Client: The target is 4-hydroxy-tetrahydrodipicolinate synthase: MRKAISGVLTAIVTPFTAEGALNLPALRQQVQRQLAAGNGIFCGGTNGEFFVLNEEEKIAVARTCVEEAAGRAPVVAHIGEVSTRETRRLGQQIARLGVDAVSAITPWFVPLKQEELINHYTAIADALSVPLFLYNIPARTGNTIAPETARQLARHENIVGIKDSAGSYDSLKGFLDAVRDIDGFDVLNGPDSLIHQGFVDGCSACISGLANVAPAEINAIWSRFHAGDIAGSRQAQEQVTGLRTDLYKVAFSPAAVKKALQLMGHEVGDSRYAVQFSDHQLQQIKNIINTYLH

The starting design is a 75-residue minibinder: DDRDEIRRFLERMKLMIAEMIDEIIAEDEADDDDDDDAERRERNKRTRRFLRRLRRFVWRALADVDDEEADDDRR

Predicted starting complex, target first:
Amino acid sequence: MRKAISGVLTAIVTPFTAEGALNLPALRQQVQRQLAAGNGIFCGGTNGEFFVLNEEEKIAVARTCVEEAAGRAPVVAHIGEVSTRETRRLGQQIARLGVDAVSAITPWFVPLKQEELINHYTAIADALSVPLFLYNIPARTGNTIAPETARQLARHENIVGIKDSAGSYDSLKGFLDAVRDIDGFDVLNGPDSLIHQGFVDGCSACISGLANVAPAEINAIWSRFHAGDIAGSRQAQEQVTGLRTDLYKVAFSPAAVKKALQLMGHEVGDSRYAVQFSDHQLQQIKNIINTYLH
Amino acid sequence: DDRDEIRRFLERMKLMIAEMIDEIIAEDEADDDDDDDAERRERNKRTRRFLRRLRRFVWRALADVDDEEADDDRR
Repeated sequence: MRKAISGVLTAIVTPFTAEGALNLPALRQQVQRQLAAGNGIFCGGTNGEFFVLNEEEKIAVARTCVEEAAGRAPVVAHIGEVSTRETRRLGQQIARLGVDAVSAITPWFVPLKQEELINHYTAIADALSVPLFLYNIPARTGNTIAPETARQLARHENIVGIKDSAGSYDSLKGFLDAVRDIDGFDVLNGPDSLIHQGFVDGCSACISGLANVAPAEINAIWSRFHAGDIAGSRQAQEQVTGLRTDLYKVAFSPAAVKKALQLMGHEVGDSRYAVQFSDHQLQQIKNIINTYLH
Repeated sequence: DDRDEIRRFLERMKLMIAEMIDEIIAEDEADDDDDDDAERRERNKRTRRFLRRLRRFVWRALADVDDEEADDDRR
């Protein structure tokens, strides 16, 4: 089993200034918070707001995370674009920065057949000097990677796993069952509610948005599991499940996470997309922070 | 200590392997796309496969170094 991509990777937010520009010093601070908790970095994903970043900004975010981690923790950078050509182009540029691996969300907006997804990912993987993780999040893309498709792609020596963020245990179990006998292909758990169960069932890592606000609490799920304390790992999951449930009811989870960070005093700025919080929602998030993180 | 030196060596190997793969990809992309270089492209495909397997070995070695450090920290 490969260990370079194991444990907790934080699906790190992308900080912006009050004027809306990248705030790279704040990003460095957030990376250091994650490293101090023992977490690696998954940058430029859904929580990283890739969908409102341009190419130069995506590269700058990845470069900053690699520089700040300085080899002390894994850095996985998201490279997904709608087209195969643009994903290959961005991926080759980001690979040169020294990331440990990259990940590519399925194309969005345009529905694809499983055969077309296979061709898409094969062409990307062929062009990359670093390993590629598939990235399944059907609610955001309208495309689903079938477990059988993941199994077929797992035969490619540069495709090393899948991040599953479909949000159900059945989806996660489906991938684990489909690839259990394939050495060198890892299933990474995306839903914050399934971290403990994911490790029990054989996920090598989780990629956690909630770790932005609760880095040590999420890491405890992994560290206790890894130490053989299965009951302690389950208790750690239970402690964060309330936080996850309450926070993610207020708003779209990346926006809720980023707003919570702001209310905790972190200079991460607002989201770039058209999300607004009512006074009621802000008070809900303040109360949630007091209940679970104080 | 010796673990830090081993880790730095393995990290350098990881980067070197990625650079070698990049060079082979660039070689195949720079030539025309017809079949007159088929033997070279097949050889390069085998070389990329070998380098990616070597990368897996380096990853495993890095994980072993990290596990030994974690064991010591728990004591």

What is the site like?

Consultant: It is mostly loops, including target M1 to I5, A70 to A73, G98 to D100, L128 to P131 and the area around E157, bordered by helices and strands. The starting binder has no reliable placement on the target. All structures and effects here come from a structural model and are plausible but unmeasured.

Client: What does R to K at position 49, in the binder's second helix, do?

Consultant: It is predicted to be neutral. K49 rests against target E157, but that brings no clear advantage, so the starting design remains the current lead.

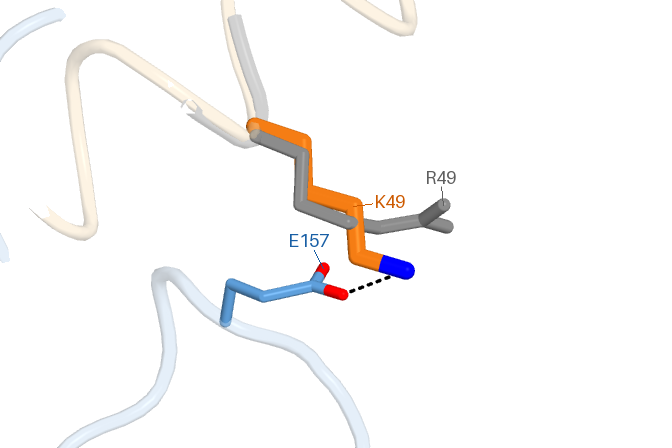
R to K at position 49 beside target E157, with the old side chain gray, the new one orange and target residues blue. Here and below, any dashes link polar atoms that lie close in one sampled model; the text goes by what most predictions agree on, which may be fewer bonds.

Client: And R to Y at position 55, in the same helix?

Consultant: This variant ranks far better and becomes the current lead. The binder now has a defined pose, with Y55 hydrogen bonding to the backbone of target V99 and D100 and lying against V130 and P131. Tyrosine probably suits this spot by offering both a ring for nonpolar side chains and a hydroxyl for exposed backbone.

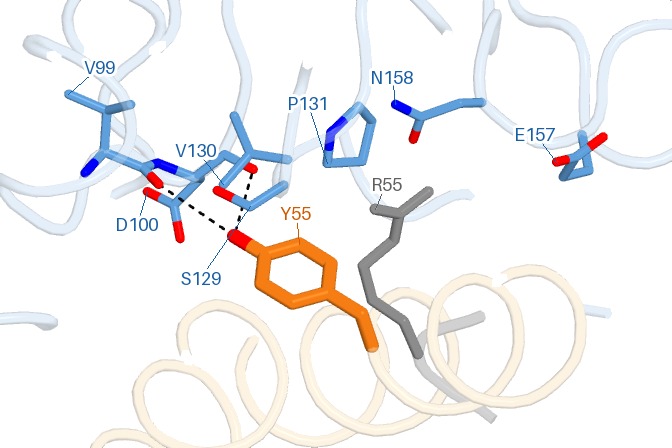
R to Y at position 55, with target V99, D100, V130 and P131.

Client: What about Y to L at position 55?

Consultant: It gives a far poorer predicted binder. The pose becomes uncertain, suggesting that a nonpolar side chain without tyrosine's reach and hydroxyl is not enough.

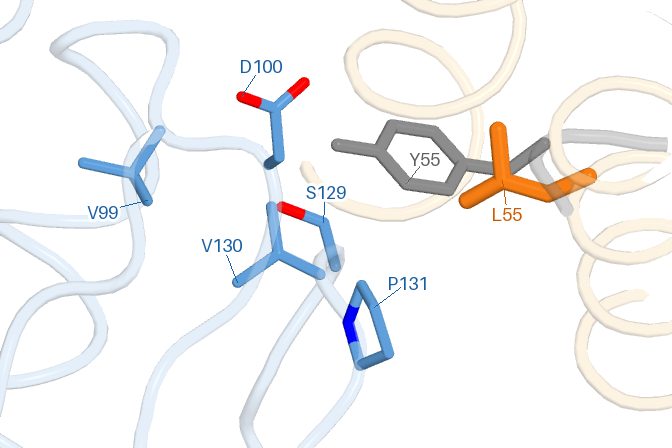
Y to L at position 55, with target V99, D100, V130 and P131.

Client: And R to L at position 52, a turn away?

Consultant: That is expected to reduce affinity sharply. R52 hydrogen bonds to the backbone of target A125, D126 and L128 and forms a salt bridge with E157. Leucine's side chain can do neither, which may explain why the binder loses its settled position.

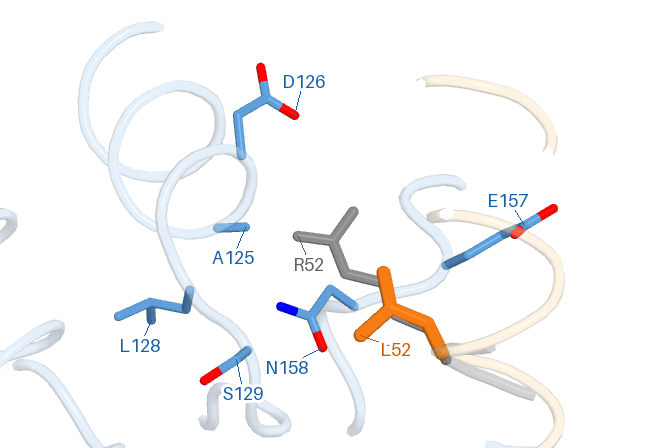
R to L at position 52, with target A125, D126, L128 and E157.

Client: How about R to E at position 49 with Y to Q at position 55?

Consultant: Together they are predicted to destabilize the complex greatly. E49 puts a negative charge beside target E157. Q55 still touches P131, but bonds to the backbone of S129 instead of V99 and D100, while binder R52 loses its bonds to A125 and D126. Either substitution could be responsible.

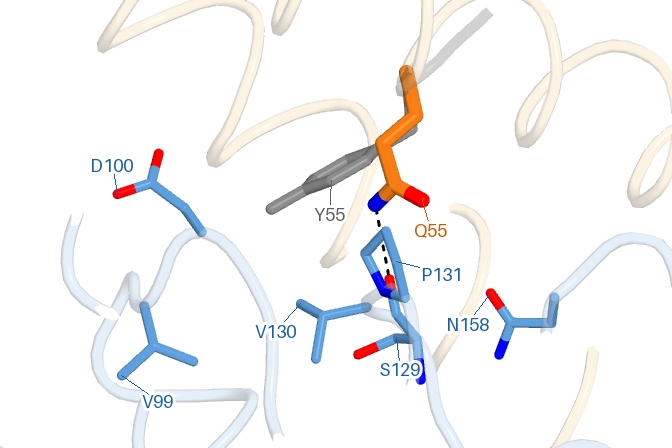
Y to Q at position 55, with target V99, D100, S129 and P131.

Client: In the first helix, what of D to E at position 22 with E to Q at position 29?

Consultant: The variant ranks about the same and is not kept. E22 preserves the salt bridge to target R96, while Q29 gives up the one to R88, which therefore seems dispensable here.

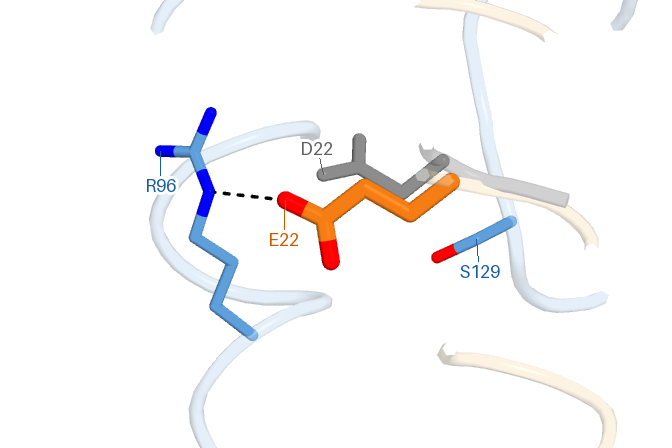
D to E at position 22, with target R96 and S129.

Client: What does I to H at position 21 do?

Consultant: It is predicted to be strongly deleterious. I21 sits against target S129, and with histidine no dependable pose emerges. A polar ring may fit poorly where the branched hydrocarbon lies.

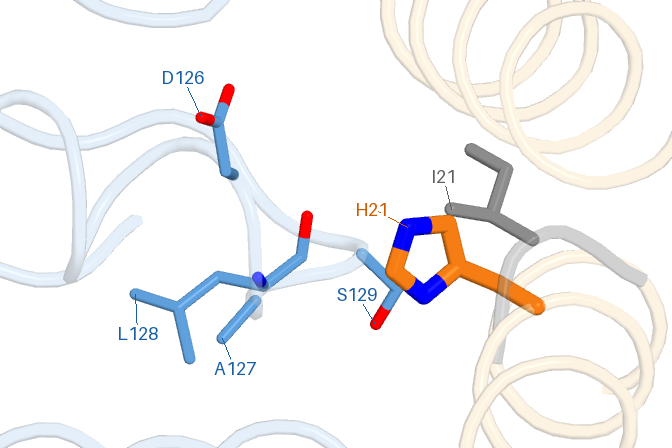
I to H at position 21, with target D126 to S129.

Client: And I to R at position 21 with R to K at position 56?

Consultant: This pair ranks far worse. In the current lead, I21 meets target S129, while R56 touches V160 and bonds to the backbone of G184. The variant has no reliable placement, and the two effects cannot be separated.

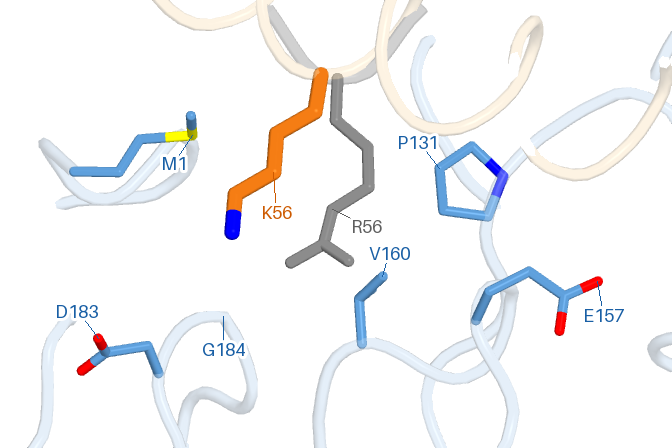
R to K at position 56, laid onto the earlier design's pose, with target V160 and G184.

Client: What about I to Y at position 21?

Consultant: A large loss of affinity is expected, and the pose is again uncertain. All these replacements are bulkier and more polar than isoleucine, so the space beside target S129 may need a compact, nonpolar residue.

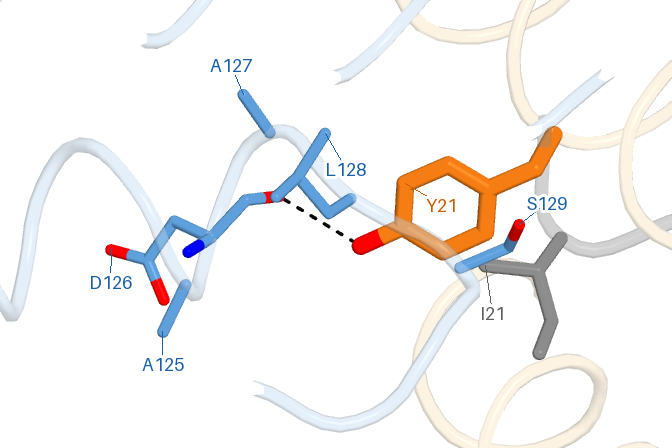
I to Y at position 21, with target A125 to S129.

Client: And K to R at position 14, also in the first helix?

Consultant: That is predicted to stabilize the complex, and it joins Y55 in the current lead. R14 keeps lysine's salt bridge to target D100 and adds hydrogen bonds to the backbone of G98 and V99. Arginine's broad tip can serve several acceptors at once, which apparently outweighs losing the contacts of binder R60 and D67 with target M1 and R2.

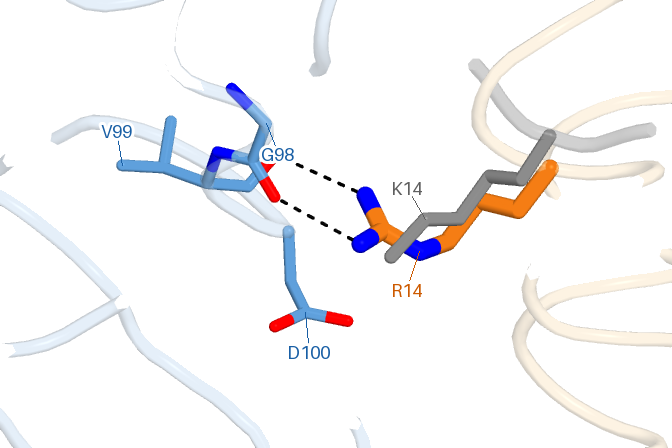
K to R at position 14, with target G98, V99 and D100.

Client: How does F to M at position 57 fare?

Consultant: Its rank is essentially unchanged, so F57 stays. Neither side chain makes a lasting target contact from this second-helix position.

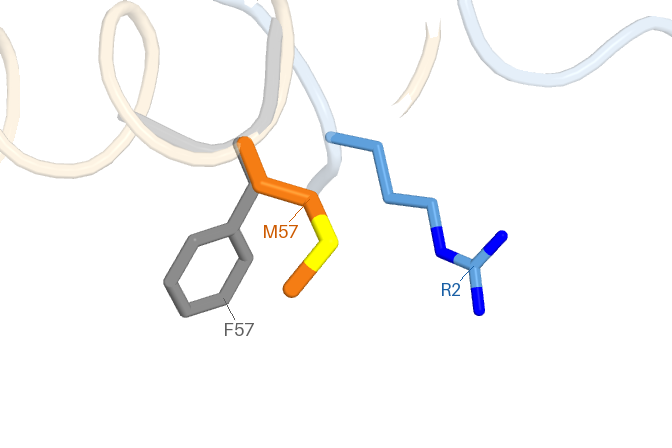
F to M at position 57, with target R2.

Client: What about L to A at position 15 with D to A at position 22?

Consultant: The result is a poorer predicted binder. L15's contact with target G98 and D22's salt bridge to R96 both disappear, as does binder R14's bond to G98. Alanine seems too short to maintain this edge of the interface, though either substitution might dominate.

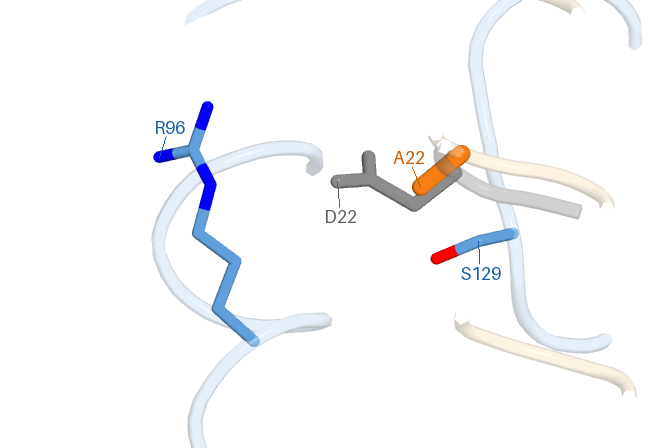
D to A at position 22, with target R96 and S129.

Client: And R to N at position 7, early in the first helix?

Consultant: Little change in affinity is expected, and R7 is retained. It only grazes target G71 and R72, and N7 grazes G71, so there seems little to lose.

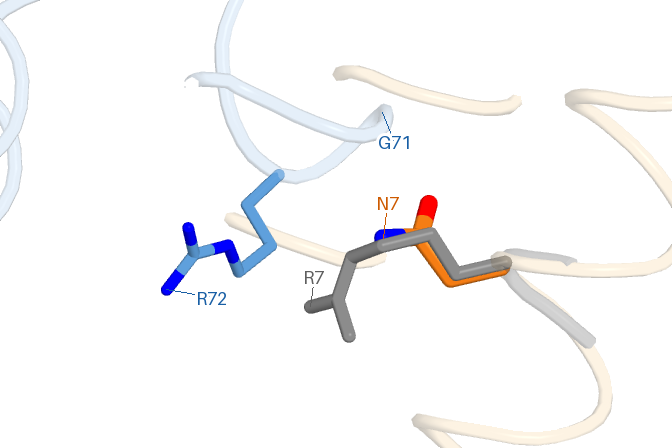
R to N at position 7, with target G71 and R72.

Client: What of A to V at position 18 with F to H at position 57?

Consultant: The pair is predicted to be neutral and is not carried forward. V18 reaches target V130 more fully than alanine does, but binder Y55 loses its own contact there, perhaps an even trade. H57 stays clear of the target.

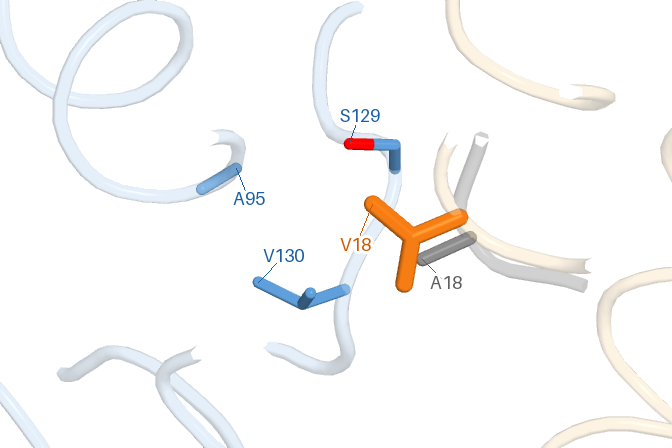
A to V at position 18, with target A95, S129 and V130.

Client: And R to K at position 49 with D to N at position 66?

Consultant: They are predicted to be beneficial, and both enter the current lead. D66, late in the second helix, only brushes target R72, whereas N66 lies against it and hydrogen bonds to the backbone of G71 and R72. K49 touches E157 without arginine's salt bridge. Binder A63 gains a backbone bond to target R2, while R56 leaves V160 and G184. Asparagine's ability to donate hydrogen bonds is a plausible cause, but K49's neutral result comes from a different background, so neither substitution earns sole credit.

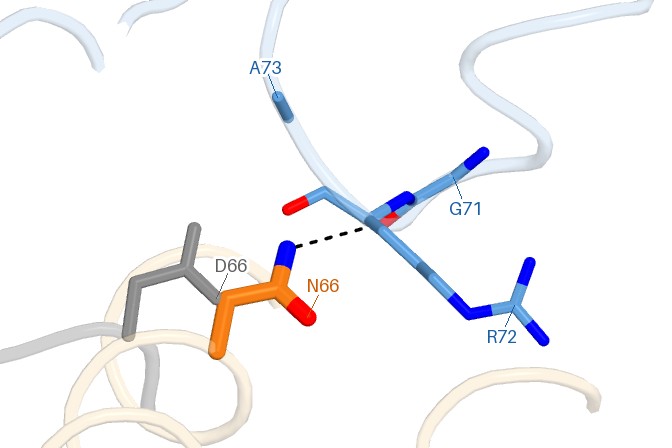
D to N at position 66, with target G71, R72 and A73.

Client: Which design ranks best overall?

Consultant: The one carrying R14, K49, Y55 and N66, which ranks far better than the start and has a confidently predicted interface: DDRDEIRRFLERMRLMIAEMIDEIIAEDEADDDDDDDAERRERNKRTRKFLRRLYRFVWRALADVNDEEADDDRR

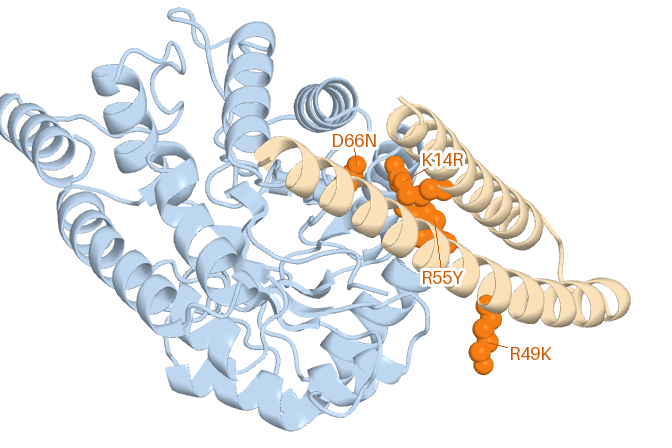
The final complex, with the target pale blue, the binder pale orange and side chains that differ from the start as orange spheres.

Client: So what does this target want from a binder?

Consultant: The predictions favor side chains that hydrogen bond to the exposed backbone of its loops. The clearest cases are binder Y55, whose ring also covers target V130 and P131, R52 at target A125, D126 and L128, and R14 at target G98 to D100. Position 21 favors compact, nonpolar isoleucine.

Paired substitutions give weaker support for leucine at 15, an acid at 22 facing target R96, and asparagine at 66. Binder W59 and R60 also lie against the target's N-terminal loop, though no variant tests them, while positions 7, 18, 29 and 57 tolerate the changes tried.

The predictions disfavor leucine at 52 or 55, bulky polar residues at 21, shortening 15 and 22 together, and combining an acid at 49, beside target E157, with glutamine at 55.